# Minibinder substitutions against UPF0102 protein D6795_19625

The target is the bacterial UPF0102 protein D6795_19625.

Target sequence: MQGKGQSLGRMGEERAVAYLERGGYEIVARNYRIRSGEIDIIARKGGILVFVEVKTRRSRTFGSGEESIDRAKQRQIAKTAAHYLQTLPPLERDIRFDVITVQISEGDVWISHIPDAFSTPEGTFYG

Starting binder: MLRRVQLHFPKGPNGRPFTIEFVTESEETHERAERAQEELFEAMRERGLKDVSPEAAMEAFQRIPDDGSPEEAVELLRRAR

Every structure and outcome here is computed, and none is measured.

## Trial 1: R16K+I20L

Per the model, R16K+I20L probably lowers affinity. The binder's loop residue 16 keeps its salt bridge to target Asp116, and strand residue 20 still rests against target Ser112. The contacts do not explain the drop, and the starting design remains the baseline.

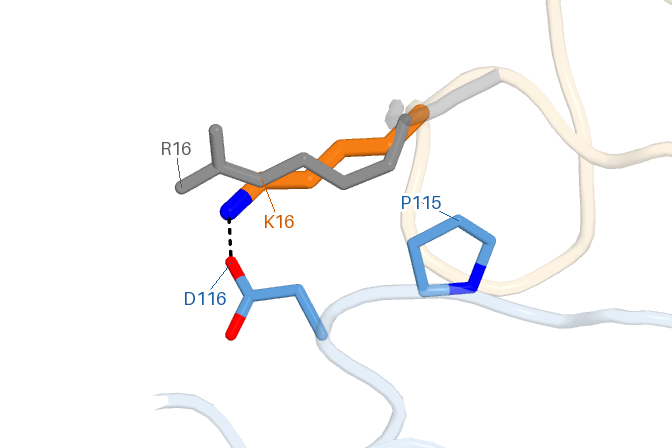
R16K near target Pro115 and Asp116, with the old side chain gray, the new one orange and target residues blue. Dashes in these pictures mark polar contacts in a single prediction; the description keeps to bonds found in a majority of the models.

## Trial 2: T19S+F22N+E55R

T19S+F22N+E55R is predicted to be indistinguishable from the baseline and is not kept. Binder Ser19 preserves the backbone hydrogen bond to target His113. Asn22 still meets target Trp110 and hydrogen-bonds to target Asp108, while binder Thr24 loses its bond to that aspartate. Arg55 removes a like-charge pairing with target Glu67 but hardly reaches it. Gains and losses may cancel.

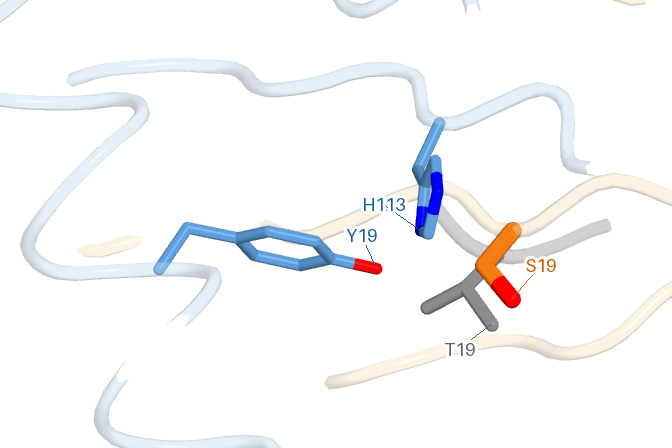
T19S beside target Tyr19 and His113.

## Trial 3: Q6R+I20L+F22V

Q6R+I20L+F22V appears to improve predicted binding and becomes the baseline. On the binder's second strand, the smaller Val22 leaves target Asp108 but stays against Trp110, and Leu20 keeps the contact with target Ser112. Arg6 lands near target Arg22, a like charge. A compact side chain may fit well beside the tryptophan, but the contacts offer no clear cause.

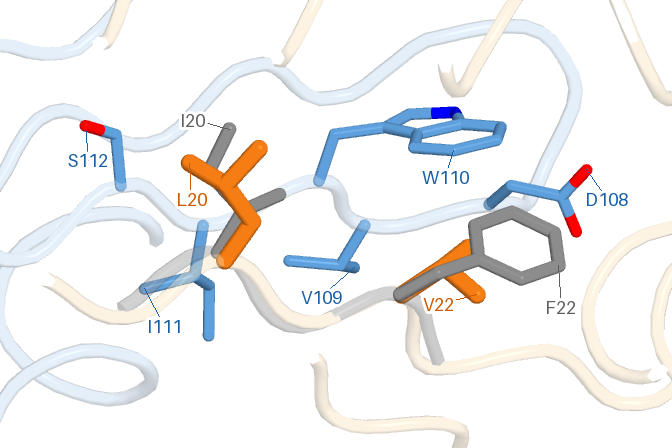
F22V and I20L along target Asp108 to Ser112.

## Trial 4: R16K+P65F

The computed effect of R16K+P65F is favorable, and both substitutions carry forward. In the binder's second helix, Pro65 only grazed target Trp110, whereas Phe65 lies against it. Binder Gln62 also reaches target Arg60. Lys16 gives up the salt bridge to target Asp116 in this model, so the added aromatic packing is the likelier source of the gain.

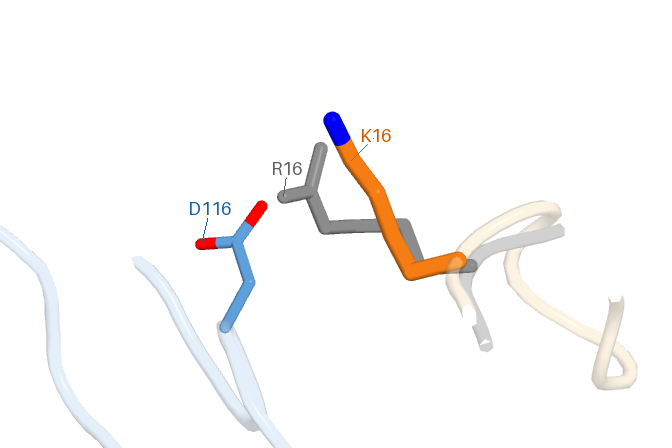
R16K beside target Asp116.

## Trial 5: R4Y+H8Y+K11E+L76I

With R4Y+H8Y+K11E+L76I, the modelled grip tightens, giving a new baseline. Binder Arg4, on the first strand, pressed a positive charge against target Arg22. Tyr4 keeps the contact without the repulsion, a plausible benefit. Positions 8, 11 and 76 have no lasting target contact before or after, though they could act indirectly.

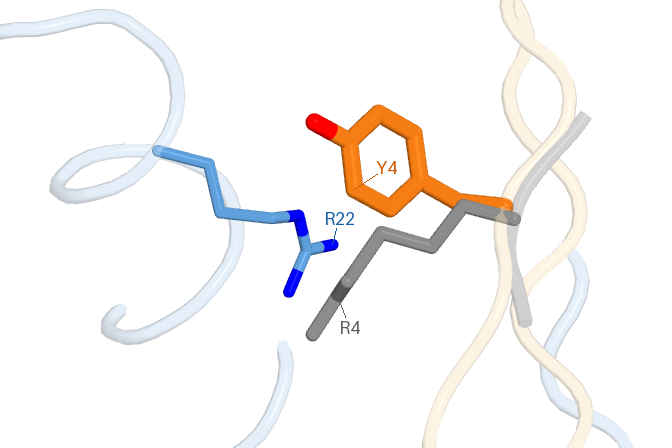
R4Y beside target Arg22.

## Trial 6: P17W+E21Y+T24N+E55H

Per the model, P17W+E21Y+T24N+E55H probably lowers affinity sharply and is discarded. The binder cannot be placed reliably, so its new contacts are unknown. In the baseline, Glu21 forms a salt bridge with target Arg22 and Thr24 hydrogen-bonds to target Asp108. Disturbing both could unsettle the strand, but changes at loop position 17 and helix position 55 may also contribute.

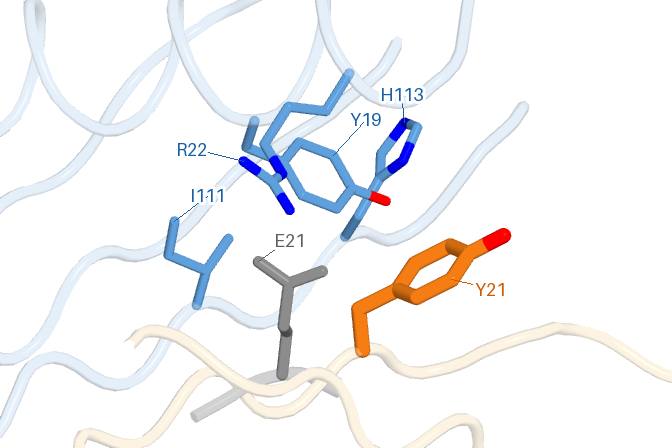
E21Y with target Tyr19, Arg22, Ile111 and His113.

## Trial 7: P17F+E21M

P17F+E21M is probably looser than the baseline in the model and is dropped. Binder Phe17 settles against target Pro115, which the proline only brushed. Met21 retains the contact with target Tyr19 and the backbone bond to Ile111, but cannot form the salt bridge to target Arg22. The lost charge pair seems to outweigh the new loop contact.

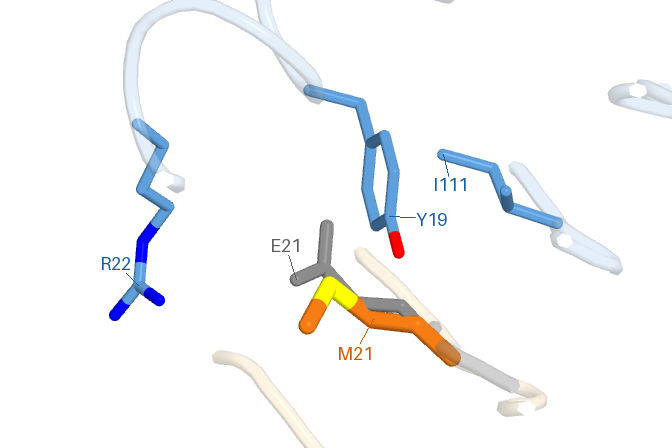
E21M with target Tyr19, Arg22 and Ile111.

## Trial 8: V22G+E55Q+F61M

V22G+E55Q+F61M appears to impair predicted binding, so the baseline stands. Binder Gly22 has no side chain to set against target Trp110, and Met61 meets that ring in place of an aromatic partner. Gln55 sheds the charge conflict with target Glu67 and also touches target Arg57 and Gly65. Poorer packing around Trp110, or a floppier strand, may account for the loss.

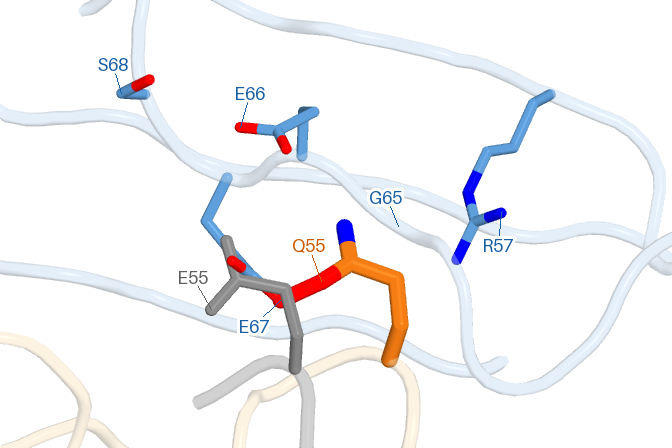
E55Q with target Arg57 and Gly65 to Ser68.

## Trial 9: T29H+P54R+F65L

The computed effect of T29H+P54R+F65L is strongly unfavorable, and it is set aside. Binder Arg54 gains a salt bridge to target Glu67 but abandons the proline's contact with target Ile114. Leu65 loses hold of target Trp110, and His29, like the threonine, only skims target Asp108. The new charge pair apparently cannot replace the lost hydrophobic contacts.

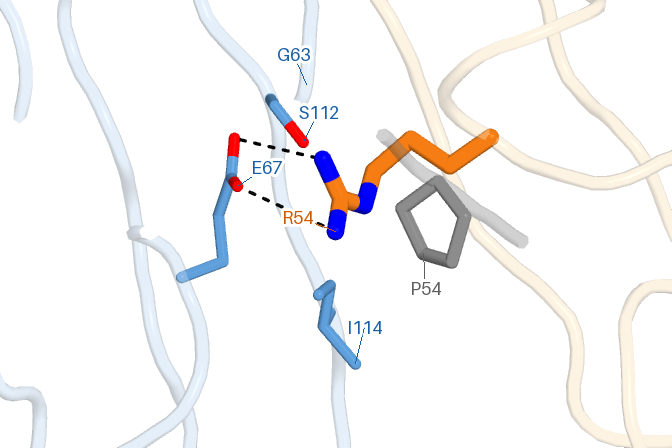
P54R among target Gly63, Glu67, Ser112 and Ile114.

## Trial 10: K16R+P17I+V23R+T29V

With K16R+P17I+V23R+T29V, the modelled grip loosens greatly, and the baseline is unchanged. In the current baseline, binder Lys16 forms a salt bridge and a backbone hydrogen bond with target Asp116; Arg16 makes neither here. Arg23 keeps the backbone bond to target Val109 but brings positive charge near target Arg15 and Arg22, a likely penalty. Ile17 and Val29 stay peripheral.

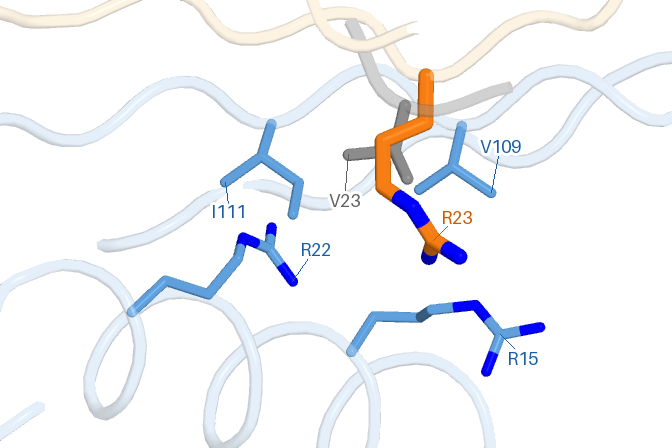
V23R with target Arg15, Arg22, Val109 and Ile111.

## Trial 11: K16R+F18M+E21Y

Per the model, K16R+F18M+E21Y probably weakens binding severely and is not adopted. No dependable binding arrangement emerges. Binder Phe18 made only light contact, whereas Lys16 and Glu21 both held salt bridges. E21Y is shared with trial 6, which also lacked a reliable placement, so it is a suspect, though never tested alone.

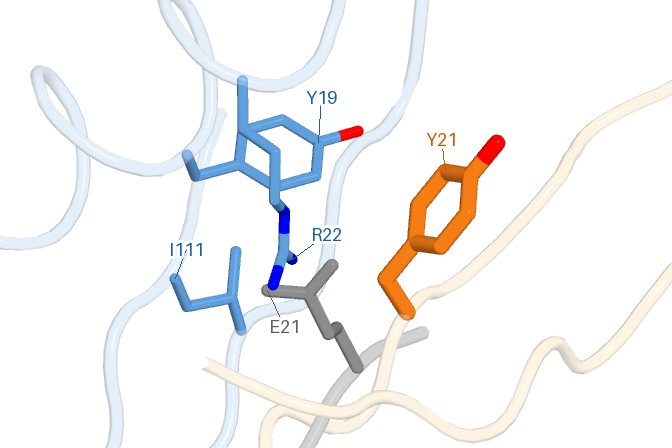
E21Y with target Tyr19, Arg22 and Ile111.

## Trial 12: K16Y+F18Y+L20I+E21D

K16Y+F18Y+L20I+E21D is predicted to be much looser than the baseline and goes no further. Binder Tyr16 touches target Asp116 without pairing with its charge. Asp21 is still acidic but loses the salt bridge to target Arg22, presumably because it is shorter. Ile20 eases away from target Ser112, and Tyr18 remains marginal. Losing both charge pairs is a plausible cause.

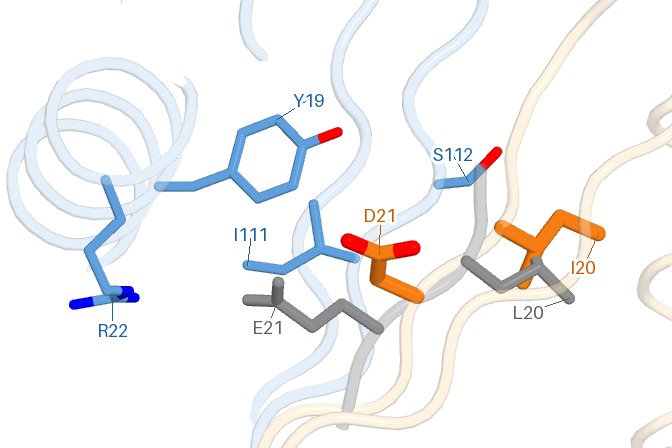
E21D and L20I with target Tyr19, Arg22, Ile111 and Ser112.

## Trial 13: T19S+E55Y+M58R

T19S+E55Y+M58R appears to impair modelled binding and is not retained. Binder Ser19 keeps its backbone bond to target His113 but loses the threonine's contact with target Tyr19. Residue 55 shifts from target Glu67 to Gly63 and Ser64, and residue 58 from target Trp110 to Phe62. Thinner hydrophobic packing may be responsible.

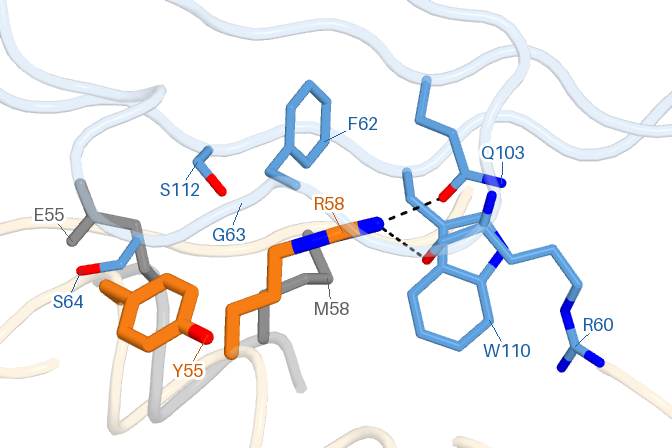
M58R and E55Y with target Arg60, Phe62, Gly63, Ser64, Gln103, Trp110 and Ser112.

## Trial 14: F18A+V23G+E55P+F61L

The computed effect of F18A+V23G+E55P+F61L is heavily unfavorable, leaving the baseline in place. Most contacts survive: binder Gly23 still bonds to the backbone of target Val109, Leu61 meets target Trp110, and Pro55 touches target Glu67 and Ile114. Ala18 remains peripheral. The contacts explain little, although trimming three hydrophobic side chains could destabilize the binder itself.

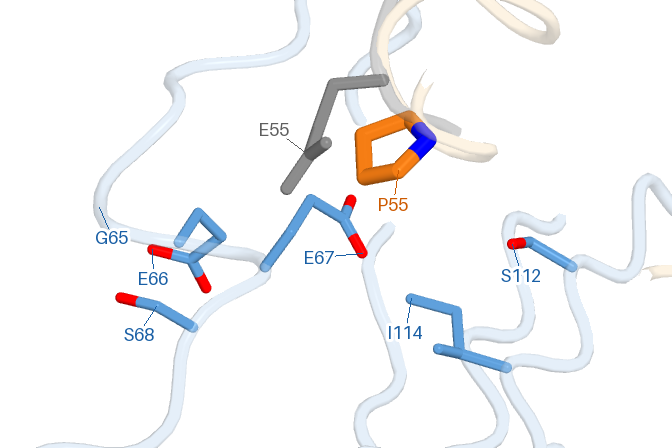
E55P with target Gly65 to Ser68, Ser112 and Ile114.

## Trial 15: K16D+M58W+D66Y

With K16D+M58W+D66Y, the predicted grip loosens markedly, and the variant is dropped. Binder Asp16 turns attraction to target Asp116 into repulsion. Tyr66 touches target Arg60 and Trp110 but forfeits the aspartate's salt bridge to Arg60. Trp58 spreads beyond Trp110 to target Phe62, Gln103, Ile111 and Ser112. The broader contact may crowd the site or simply fail to offset the charge changes.

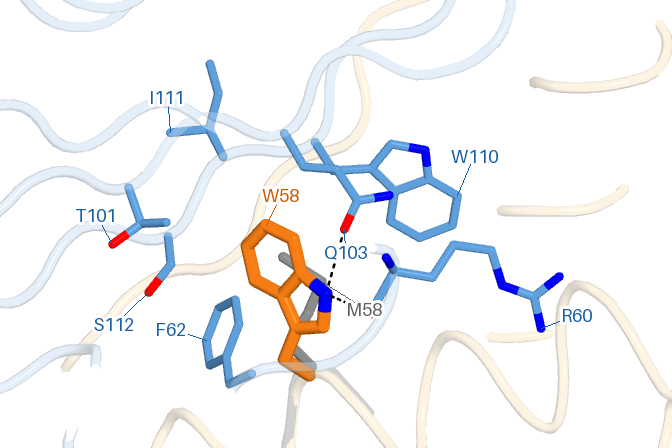
M58W among target Arg60, Phe62, Thr101, Gln103 and Trp110 to Ser112.

## Trial 16: F61Y+D66G

Per the model, F61Y+D66G probably does not alter affinity, and the baseline stays. Binder Tyr61 keeps an aromatic ring against target Trp110. Gly66 loses the salt bridge to target Arg60, and binder Gln62 also leaves that arginine. The bridge therefore looks dispensable, unless the tyrosine compensates.

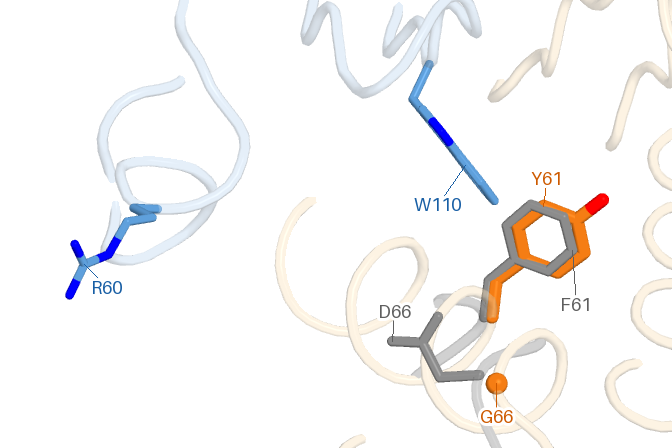
F61Y and D66G with target Arg60 and Trp110.

## The resulting design

The best design comes from trial 5 and carries R4Y+Q6R+H8Y+K11E+R16K+I20L+F22V+P65F+L76I. It is predicted to bind far better than the start, with a confidently modelled interface.

Final binder: MLRYVRLYFPEGPNGKPFTLEVVTESEETHERAERAQEELFEAMRERGLKDVSPEAAMEAFQRIFDDGSPEEAVEILRRAR

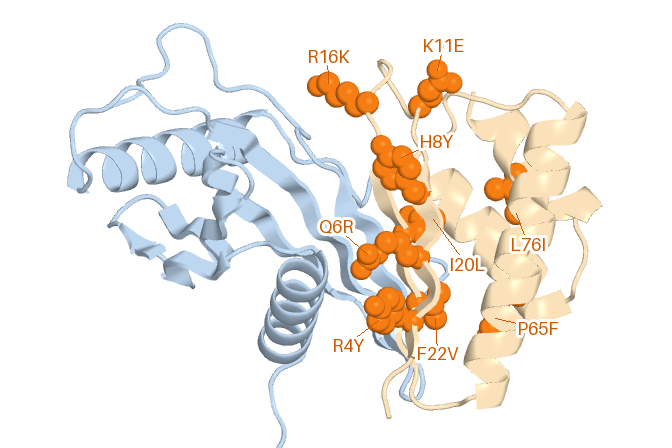
The final complex, with the target pale blue, the binder pale orange and the substituted side chains as orange spheres.

## What the predictions favor

Every trial changes several residues, so these preferences are inferences. The models favor strand pairing, with the backbones of binder residues 19, 21 and 23 bonded to target His113, Ile111 and Val109. Around target Trp110, they favor a hydrophobic cluster of binder Val22, Met58, an aromatic residue at 61 and Phe65. Binder Leu20 and Pro54 add packing against target Ser112 and Ile114, and Thr24 hydrogen-bonds to target Asp108.

Target Arg22 seems to want the charge and reach of binder Glu21, since every variant replacing it is predicted to bind worse. An uncharged ring at binder position 4 also suits this arginine, and Arg6 is tolerated nearby. In the final design, target Asp116 pairs with binder Lys16. The salt bridge from binder Asp66 looks optional, and no variant replacing Glu55 improves the prediction, despite its proximity to target Glu67.

The predictions argue against glycine in the pairing strand, arginine at binder position 23, an acid at 16, and trading away hydrophobic contacts at 54, 58 or 65.